A nanobody against a charged and oily helical surface

The site on this target, a two-component system response regulator from Desulfuromonas sp., posed a mixed chemical problem. Its helices and loops placed leucines and isoleucines beside acidic and basic side chains, so a binder had to cover oily surface without stranding charges away from water. All structures and outcomes described here were computed, and none came from an assay.

Target sequence: MERSRWPGMVRQLMAKTVLVVDDSASTRQTVTFVLGRSGYSVVAAIDGIDALRKIAEEPIDLIVTEVNMPNLSGVDFVEEVRKSEGCVDIPVIVLTIENDQKVRKRMKQLDCADWLEKPLKTESLLSSVESALANSGGKH

Starting nanobody: QVQLQESGGGLVQAGGSLRLSCAASGSISSRNVLTWYRQAPGKQREWVATMYGGKGKFYASSVEGRFTLSRDNAKNTVYLQMNSLKPEDTAVYYCNLFQRGRDYWGQGTQVTVSS

Computed backbone of the complex, before any changes:
Amino acid sequence: MERSRWPGMVRQLMAKTVLVVDDSASTRQTVTFVLGRSGYSVVAAIDGIDALRKIAEEPIDLIVTEVNMPNLSGVDFVEEVRKSEGCVDIPVIVLTIENDQKVRKRMKQLDCADWLEKPLKTESLLSSVESALANSGGKH
Amino acid sequence: QVQLQESGGGLVQAGGSLRLSCAASGSISSRNVLTWYRQAPGKQREWVATMYGGKGKFYASSVEGRFTLSRDNAKNTVYLQMNSLKPEDTAVYYCNLFQRGRDYWGQGTQVTVSS
């Protein structure tokens, strides 16, 4: 097996860290597998409270979050992210079965980069993550 | 290196009030997450309320409007004011502080609400 950078395989020694926030174990596992294969470091959280703990502990480059979760909702969690020093510009992608237009509008007001519907499509997730990270780099 | 001590629990009749305290000692990060949980006998631990970074305040739907978080920075103490108490609020209440990758737990304080 070749080292991660050679040949035909790129290993990112400066991997971006993605926080996935979802109360579904299968969703957390699938997102972790898909993004991990593409060279991202993935941290998982089971709800908005757990997500706040992860953000308090380590730098996060992008968030993928559900909306409807026990304890702290995705909307409330993202509201707190947008208030927090050092976190205000973290790109957020919503991944949900939720289709309420009021919720979708609220997340857009919170500057969410994309809204992805479940069931998860690998190509859509990867494309959204790549695009959100590219635009985030341009904002600085 | 952080110690938490809960206090303020007791017996109260339905409709009454109690104020719980979570006093923290040691080095406290400005990026801490302080959470109140409760656990009734034979039930799973339940989230009650969270203070993020000493400012953000979040409540479980079962207690919103009745319970209020506040902080005394000089004493490094977070309070949970519990009003309009109901028998279903009966539980041991635990304070958790999460910071620098570690959880710190208090001993718990019993709250009993008689009908």
């Amino acid at each position: 097996m070749e080292r991660s950078r050679w040949p035909g395989m790129v290993r990112q020694l400066m991997a971006k860290t993605v926080l996935v926030v979802d109360d579904s174990a299968s969703t957390r596992q699938t997102v972790t597998f898909v993004l991990g294969r593409s060279g991202y470091s993935v941290v998982a959280a089971i709800d908005g409270i757990d997500a706040l703990r992860k953000i308090a502990e380590e730098p996060i480059d992008l968030i993928v979050t559900e909306v409807n979760m026990p304890n702290l909702s995705g909307v409330d969690f993202v509201e707190e992210v947008r208030k927090s020093e050092g976190c205000v510009d973290i790109p957020v992608i919503v991944l949900t079965i939720e289709n309420d237009q009021k919720v979708r509008k609220r997340m857009k007001q919170l500057d969410c980069a994309d809204w992805l519907e479940k069931p998860l499509k690998t190509e859509s997730l990867l494309s959204s993550v790549e695009s959100a990270l590219a635009n985030s780099g341009g904002k600085h | 290196q952080v110690q938490l001590q809960e206090s303020g629990g007791g017996l109260v009749q339905a409709g009454g009030s109690l104020r719980l305290s979570c006093a923290a000692s040691g080095s406290i990060s400005s990026r801490n997450v302080l959470t109140w949980y409760r656990q009734a006998p034979g039930k799973q631990r339940e989230w009650v309320a969270t203070m993020y970074g000493g400012k953000g305040k979040f409540y479980a739907s079962s207690v919103e409007g009745r319970f209020t978080l506040s902080r005394d920075n000089a004493k490094n103490t977070v309070y949970l004011q519990m009003n309009s108490l109901k028998p279903e609020d009966t539980a041991v209440y635990y304070c958790n502080l999460f910071q620098r990758g570690r959880d710190y737990w208090g001993q718990g304080t019993q709250v009993t609400v008689s009908s």

Residues are numbered sequentially along each chain, not by an antibody scheme. Every swap was made in the parent, meaning the best nanobody so far.

1. The first step put lysine in place of Phe98, a CDR3 residue lying against target Arg53 and Glu57. Predicted affinity fell sharply, and no reliable binding arrangement emerged. Lysine probably removed a useful flat surface while bringing positive charge close to the arginine.

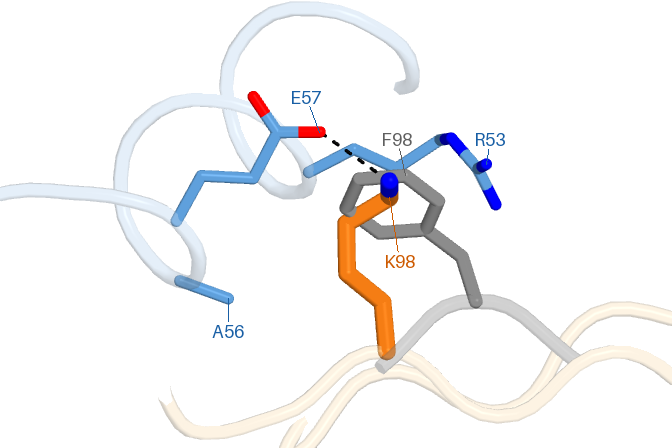
Lysine in place of Phe98 near target Arg53, Ala56 and Glu57, with the old side chain gray, the new one orange and target residues blue. In every panel, a dashed line is a polar contact in that particular model; a bond that most other predictions lack is treated as absent in the text.

2. Next came alanine in place of Gly56, in CDR2, where glycine grazed target Glu80. The swap was computed to be favorable and entered the parent. Alanine also only grazed Glu80, so the contacts did not explain the gain.

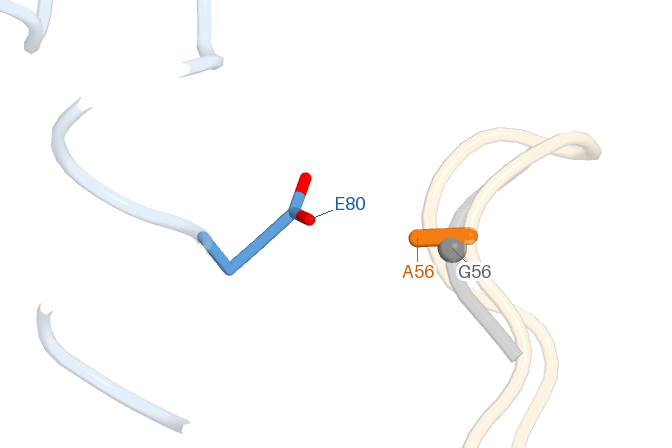
Alanine in place of Gly56, beside target Glu80.

3. Lysine went in place of Arg31, a CDR1 residue that hydrogen-bonded to the backbone of target Ile55 and Ala56 and rested on the latter. Predicted affinity was essentially unchanged, and the parent stayed. Lysine merely brushed target Ala56, suggesting that those bonds contributed little net benefit.

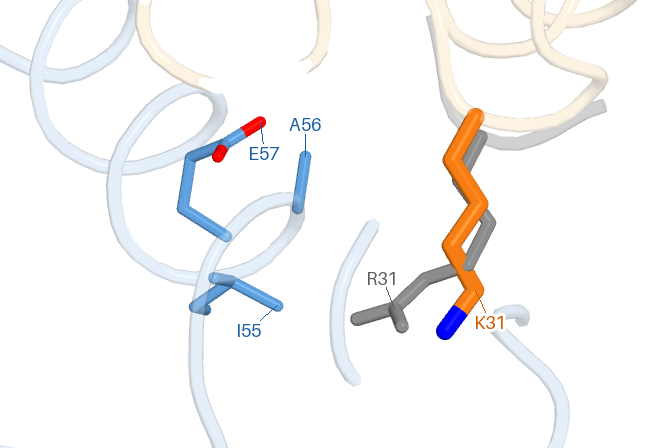
Lysine in place of Arg31, with target Ile55, Ala56 and Glu57.

4. This step put methionine in place of Phe58 and lysine in place of Gly101. The CDR2 ring had covered target Leu52, Leu72 and Glu80, while the CDR3 glycine skimmed target Glu57. The modelled interaction got weaker. Methionine kept the ring's partners, and lysine lay against Glu57 with a backbone hydrogen bond. Two flexible chains may have been costly to order, but neither swap was tested alone.

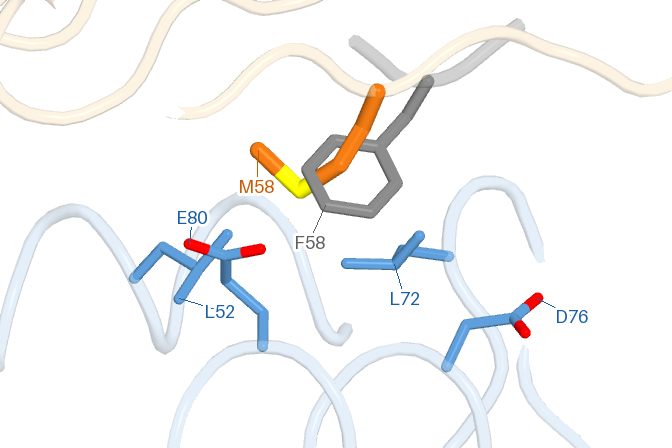
Methionine in place of Phe58, among target Leu52, Leu72, Asp76 and Glu80.

5. Asparagine in place of Arg31 came with aspartate in place of Asn96. The arginine had bonded to the target backbone at Ile55 and Ala56, and Asn96, in CDR3, to target Arg53. The variant was a poorer predicted binder. Asn31 scarcely reached target Ala56, while Asp96 formed a salt bridge with Arg53. Either the lost contacts or the cost of stripping water from aspartate could have outweighed that bridge.

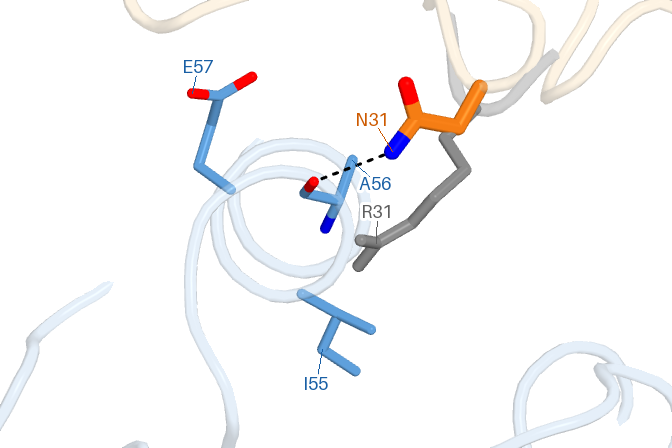
Asparagine in place of Arg31, near target Ile55, Ala56 and Glu57.

6. Arginine went in place of Tyr52, whose CDR2 ring rested on target Leu52 and Glu80, and lysine in place of Arg31, the partner of target Ile55 and Ala56. The pair was computed to be highly unfavorable, leaving no dependable complex. Since Lys31 alone had been neutral, the likely cause was exchanging a ring for a charge beside leucine.

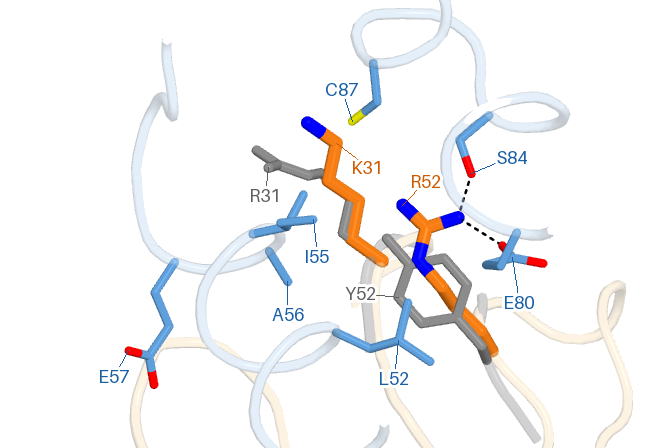
Arginine in place of Tyr52 and lysine in place of Arg31, with target Leu52, Ile55, Ala56 and Glu80.

7. Leucine in place of Tyr52 was paired with glycine in place of the binder's Ala56. Tyrosine had contacted target Leu52 and Glu80, and alanine had just reached the latter. Predicted affinity dropped steeply, and the binder could not be placed with confidence. Glycine had been tolerated in the starting design, so leucine, though oily, probably could not substitute for the ring.

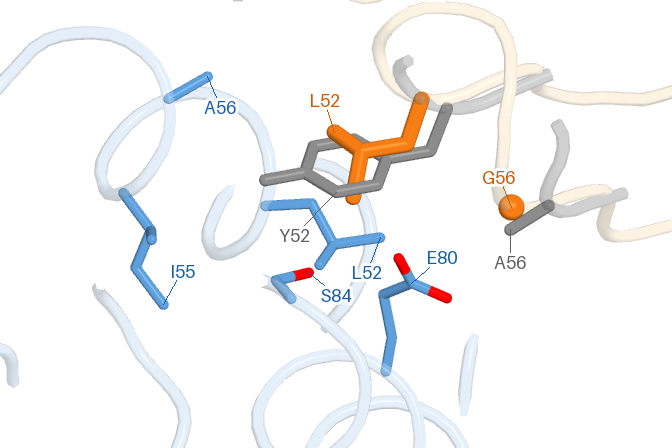
Leucine in place of Tyr52 and glycine in place of Ala56, near target Leu52 and Glu80.

8. Tryptophan in place of Tyr52 enlarged the ring over target Leu52 and Glu80. The modelled interaction weakened. Tryptophan kept both partners, reached target Ile55 and Ser84, and hydrogen-bonded to the Leu52 backbone. These added contacts did not account for the loss, though the larger ring may have fitted awkwardly.

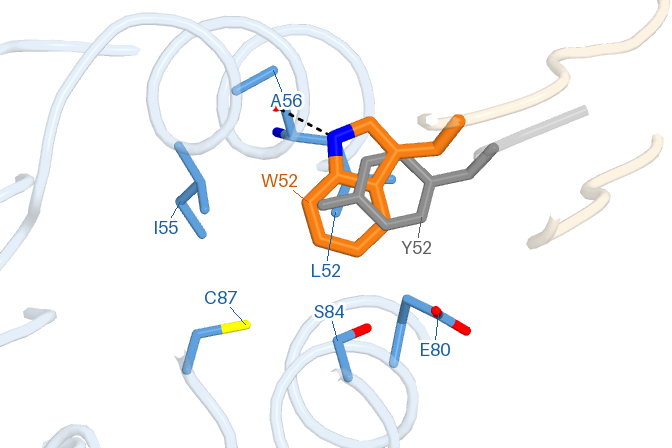
Tryptophan in place of Tyr52, with target Leu52, Ile55, Glu80 and Ser84.

9. Tryptophan went in place of Phe98, which lay on target Arg53 and Glu57, and lysine in place of Arg31, which bonded to target Ile55 and Ala56. Predicted affinity rose, and both swaps joined the parent. Trp98 kept the same partners, while Lys31 lightly touched target Ala56 and Glu57. Given lysine's neutrality alone, the gain probably came from a broader ring against the arginine's flat, charged group.

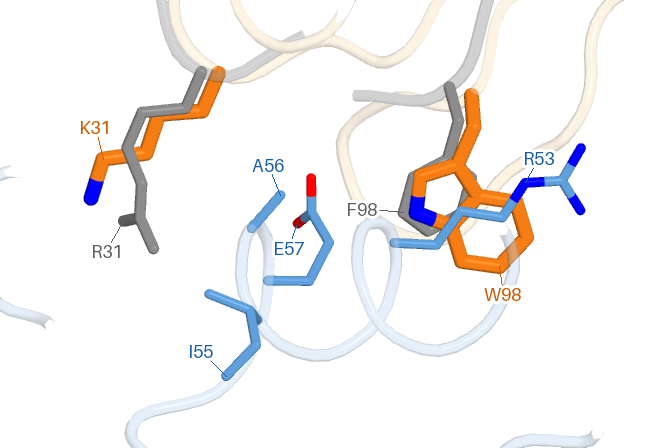
Tryptophan in place of Phe98 and lysine in place of Arg31, with target Arg53, Ile55, Ala56 and Glu57.

10. Alanine in place of Tyr52 removed the ring that met target Leu52 and Glu80. This was a far poorer predicted binder, with no trustworthy placement. A methyl group presumably left too much of that surface uncovered.

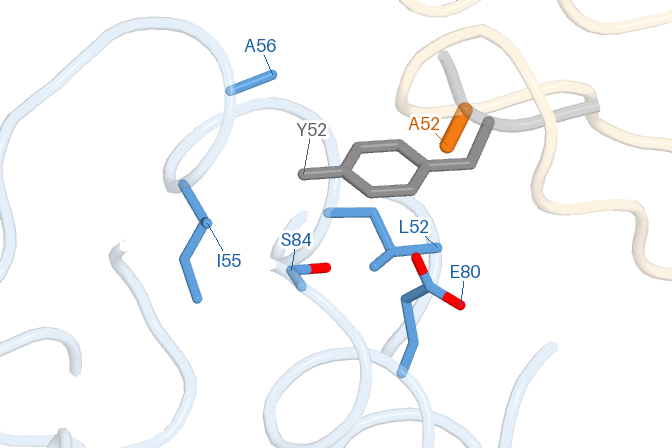
Alanine in place of Tyr52, near target Leu52 and Glu80.

11. Tyrosine in place of Phe58 came with glycine in place of the binder's Ala56. Phenylalanine had covered target Leu52, Leu72 and Glu80, and alanine had grazed Glu80. The modelled interaction got stronger, making this the parent. Tyr58 lay against target Leu72, Asp76 and Glu80 and hydrogen-bonded to Glu80, which Gly56 still grazed. Elsewhere, binder Lys31, Val33 and Trp47 gained packing, while Thr50 and Trp98 lost some. The hydroxyl was a plausible source of the gain, since glycine had earlier trailed alanine, but it was not tested alone.

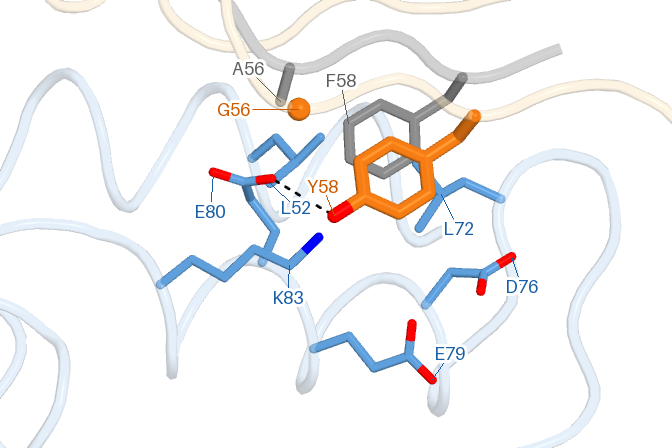
Tyrosine in place of Phe58 and glycine in place of Ala56, with target Leu72, Asp76 and Glu80.

12. This step put tryptophan in place of Tyr58, the hydrogen-bond partner of target Glu80, and serine in place of Trp98, which covered target Arg53. Predicted affinity fell a long way, and no convincing complex formed. Crowding at one position, lost cover at the other, or both could have been responsible.

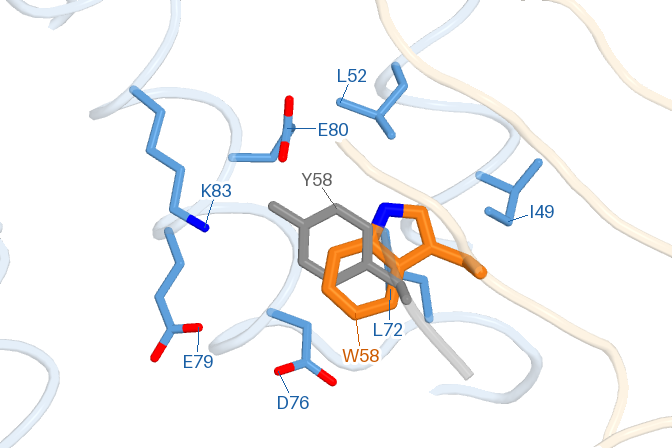
Tryptophan in place of Tyr58, near target Leu72, Asp76 and Glu80.

13. Lysine went in place of Trp98, the ring against target Arg53. The swap was computed to be strongly unfavorable, and the binding geometry became uncertain. As in the first step, a positive chain seemed ill suited to replace a ring beside arginine.

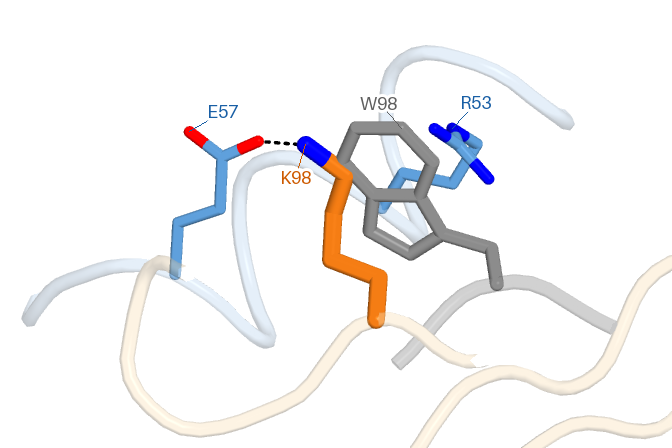
Lysine in place of Trp98, with target Arg53 and Glu57.

14. Tyrosine in place of Val33 accompanied phenylalanine in place of Tyr58. The CDR1 valine had nestled against target Leu52 and Arg53, and Tyr58 had bonded to target Glu80. The modelled interaction became much weaker, with no reliable arrangement. Earlier parents had tolerated Phe58, so crowding at position 33 was a reasonable suspect, alongside the lost hydroxyl.

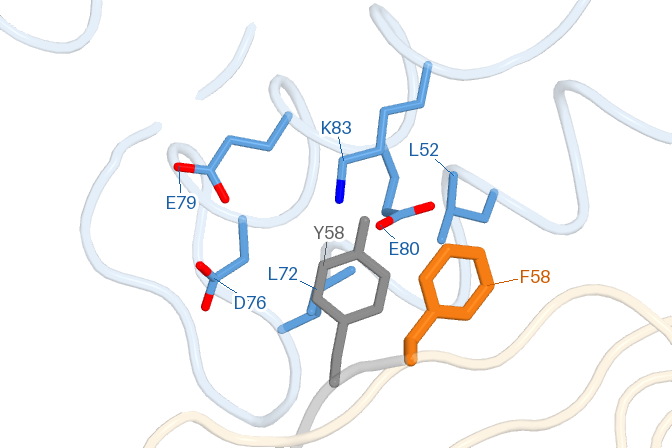
Phenylalanine in place of Tyr58, beside target Leu72, Asp76 and Glu80.

15. Phenylalanine went in place of Asn96, which hydrogen-bonded to target Arg53, and serine in place of Gly101, which made a backbone hydrogen bond to target Glu57. The result was a much poorer predicted binder that could not be confidently positioned. Bulk at 96 or reduced backbone freedom at 101 might have disturbed CDR3.

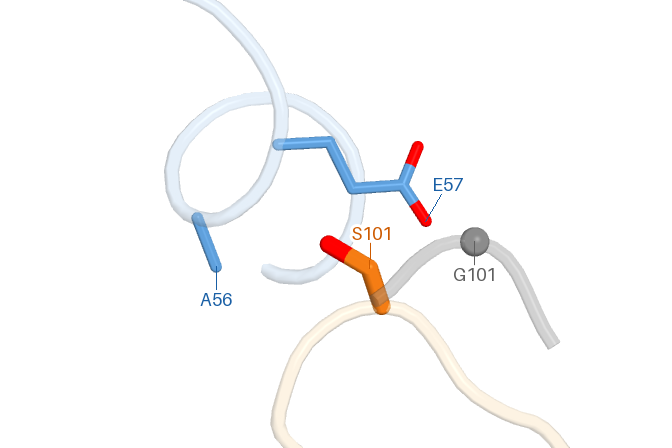
Serine in place of Gly101, with target Ala56 and Glu57.

16. Alanine in place of Tyr52 was combined with phenylalanine in place of Tyr58. In this parent, Tyr52 spanned target Leu52, Ile55, Ala56 and Glu80, and Tyr58 bonded to Glu80. Predicted affinity fell heavily. Ala52 retained only Glu80, Phe58 kept its packing without the hydrogen bond, and binder Lys31 and Val33 lost their packing. A new backbone bond from binder Gly54 to Glu80 apparently could not compensate.

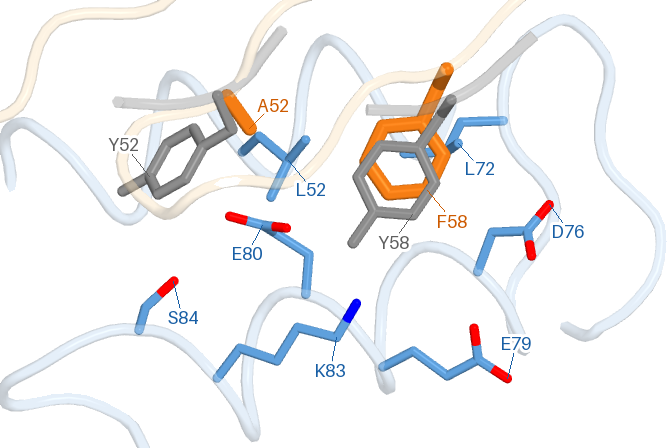
Phenylalanine in place of Tyr58 and alanine in place of Tyr52, with target Leu52, Leu72 and Glu80.

17. Histidine in place of Tyr58 joined alanine in place of Tyr52, changing both rings that met target Glu80. The combination was computed to be very unfavorable. His58 touched target Leu72 and still hydrogen-bonded to Glu80, but lost target Asp76, while Ala52 reached only Glu80. Even with an added backbone bond from binder Gly56 to Glu80, polar contacts seemed unable to replace the missing packing.

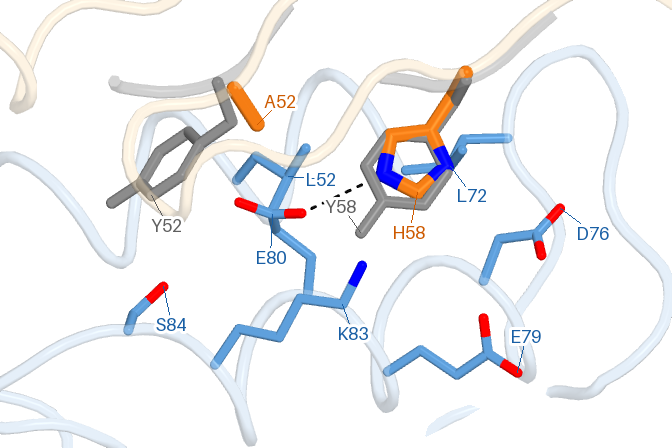
Histidine in place of Tyr58 and alanine in place of Tyr52, with target Leu52, Leu72, Asp76 and Glu80.

The best design came from step 11. It was a far better predicted binder than the start, with a confidently modelled interface. It carried Lys31, Tyr58 and Trp98, and position 56 had returned to glycine.

Final nanobody: QVQLQESGGGLVQAGGSLRLSCAASGSISSKNVLTWYRQAPGKQREWVATMYGGKGKYYASSVEGRFTLSRDNAKNTVYLQMNSLKPEDTAVYYCNLWQRGRDYWGQGTQVTVSS

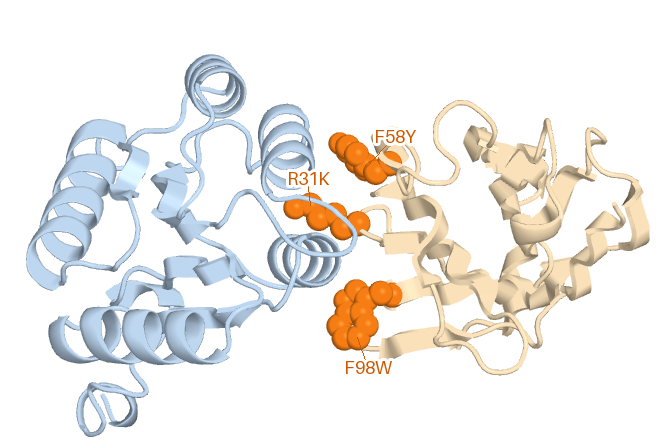
The final complex, with the target pale blue, the binder pale orange and side chains that differ from the start as orange spheres.

The predictions favored aromatic rings that covered this target's oily and charged groups together. Tyrosine was preferred at binder position 52, over target Leu52, Ile55, Ala56 and Glu80, and at 58, where it covered target Leu72 and hydrogen-bonded to Glu80. Target Arg53 was best served by tryptophan at 98, with a hydrogen bond from binder Asn96 and a salt bridge from Asp103. Around these, the binder's compact Val33 met target Leu52 and Arg53, its framework Trp47 covered target Ile49, Asn71 and Leu72, and its Arg100 and Gly101 made backbone bonds to target Glu57. Trp47, Arg100 and Asp103 were never varied, and position 31 accepted either lysine or arginine.

The predictions disfavored every replacement tried for Tyr52 and lysine at 98, with less certain warnings, from paired swaps, against bulk at 33 or 96 and against replacing Gly101. Extra contacts alone did not reliably raise predicted affinity.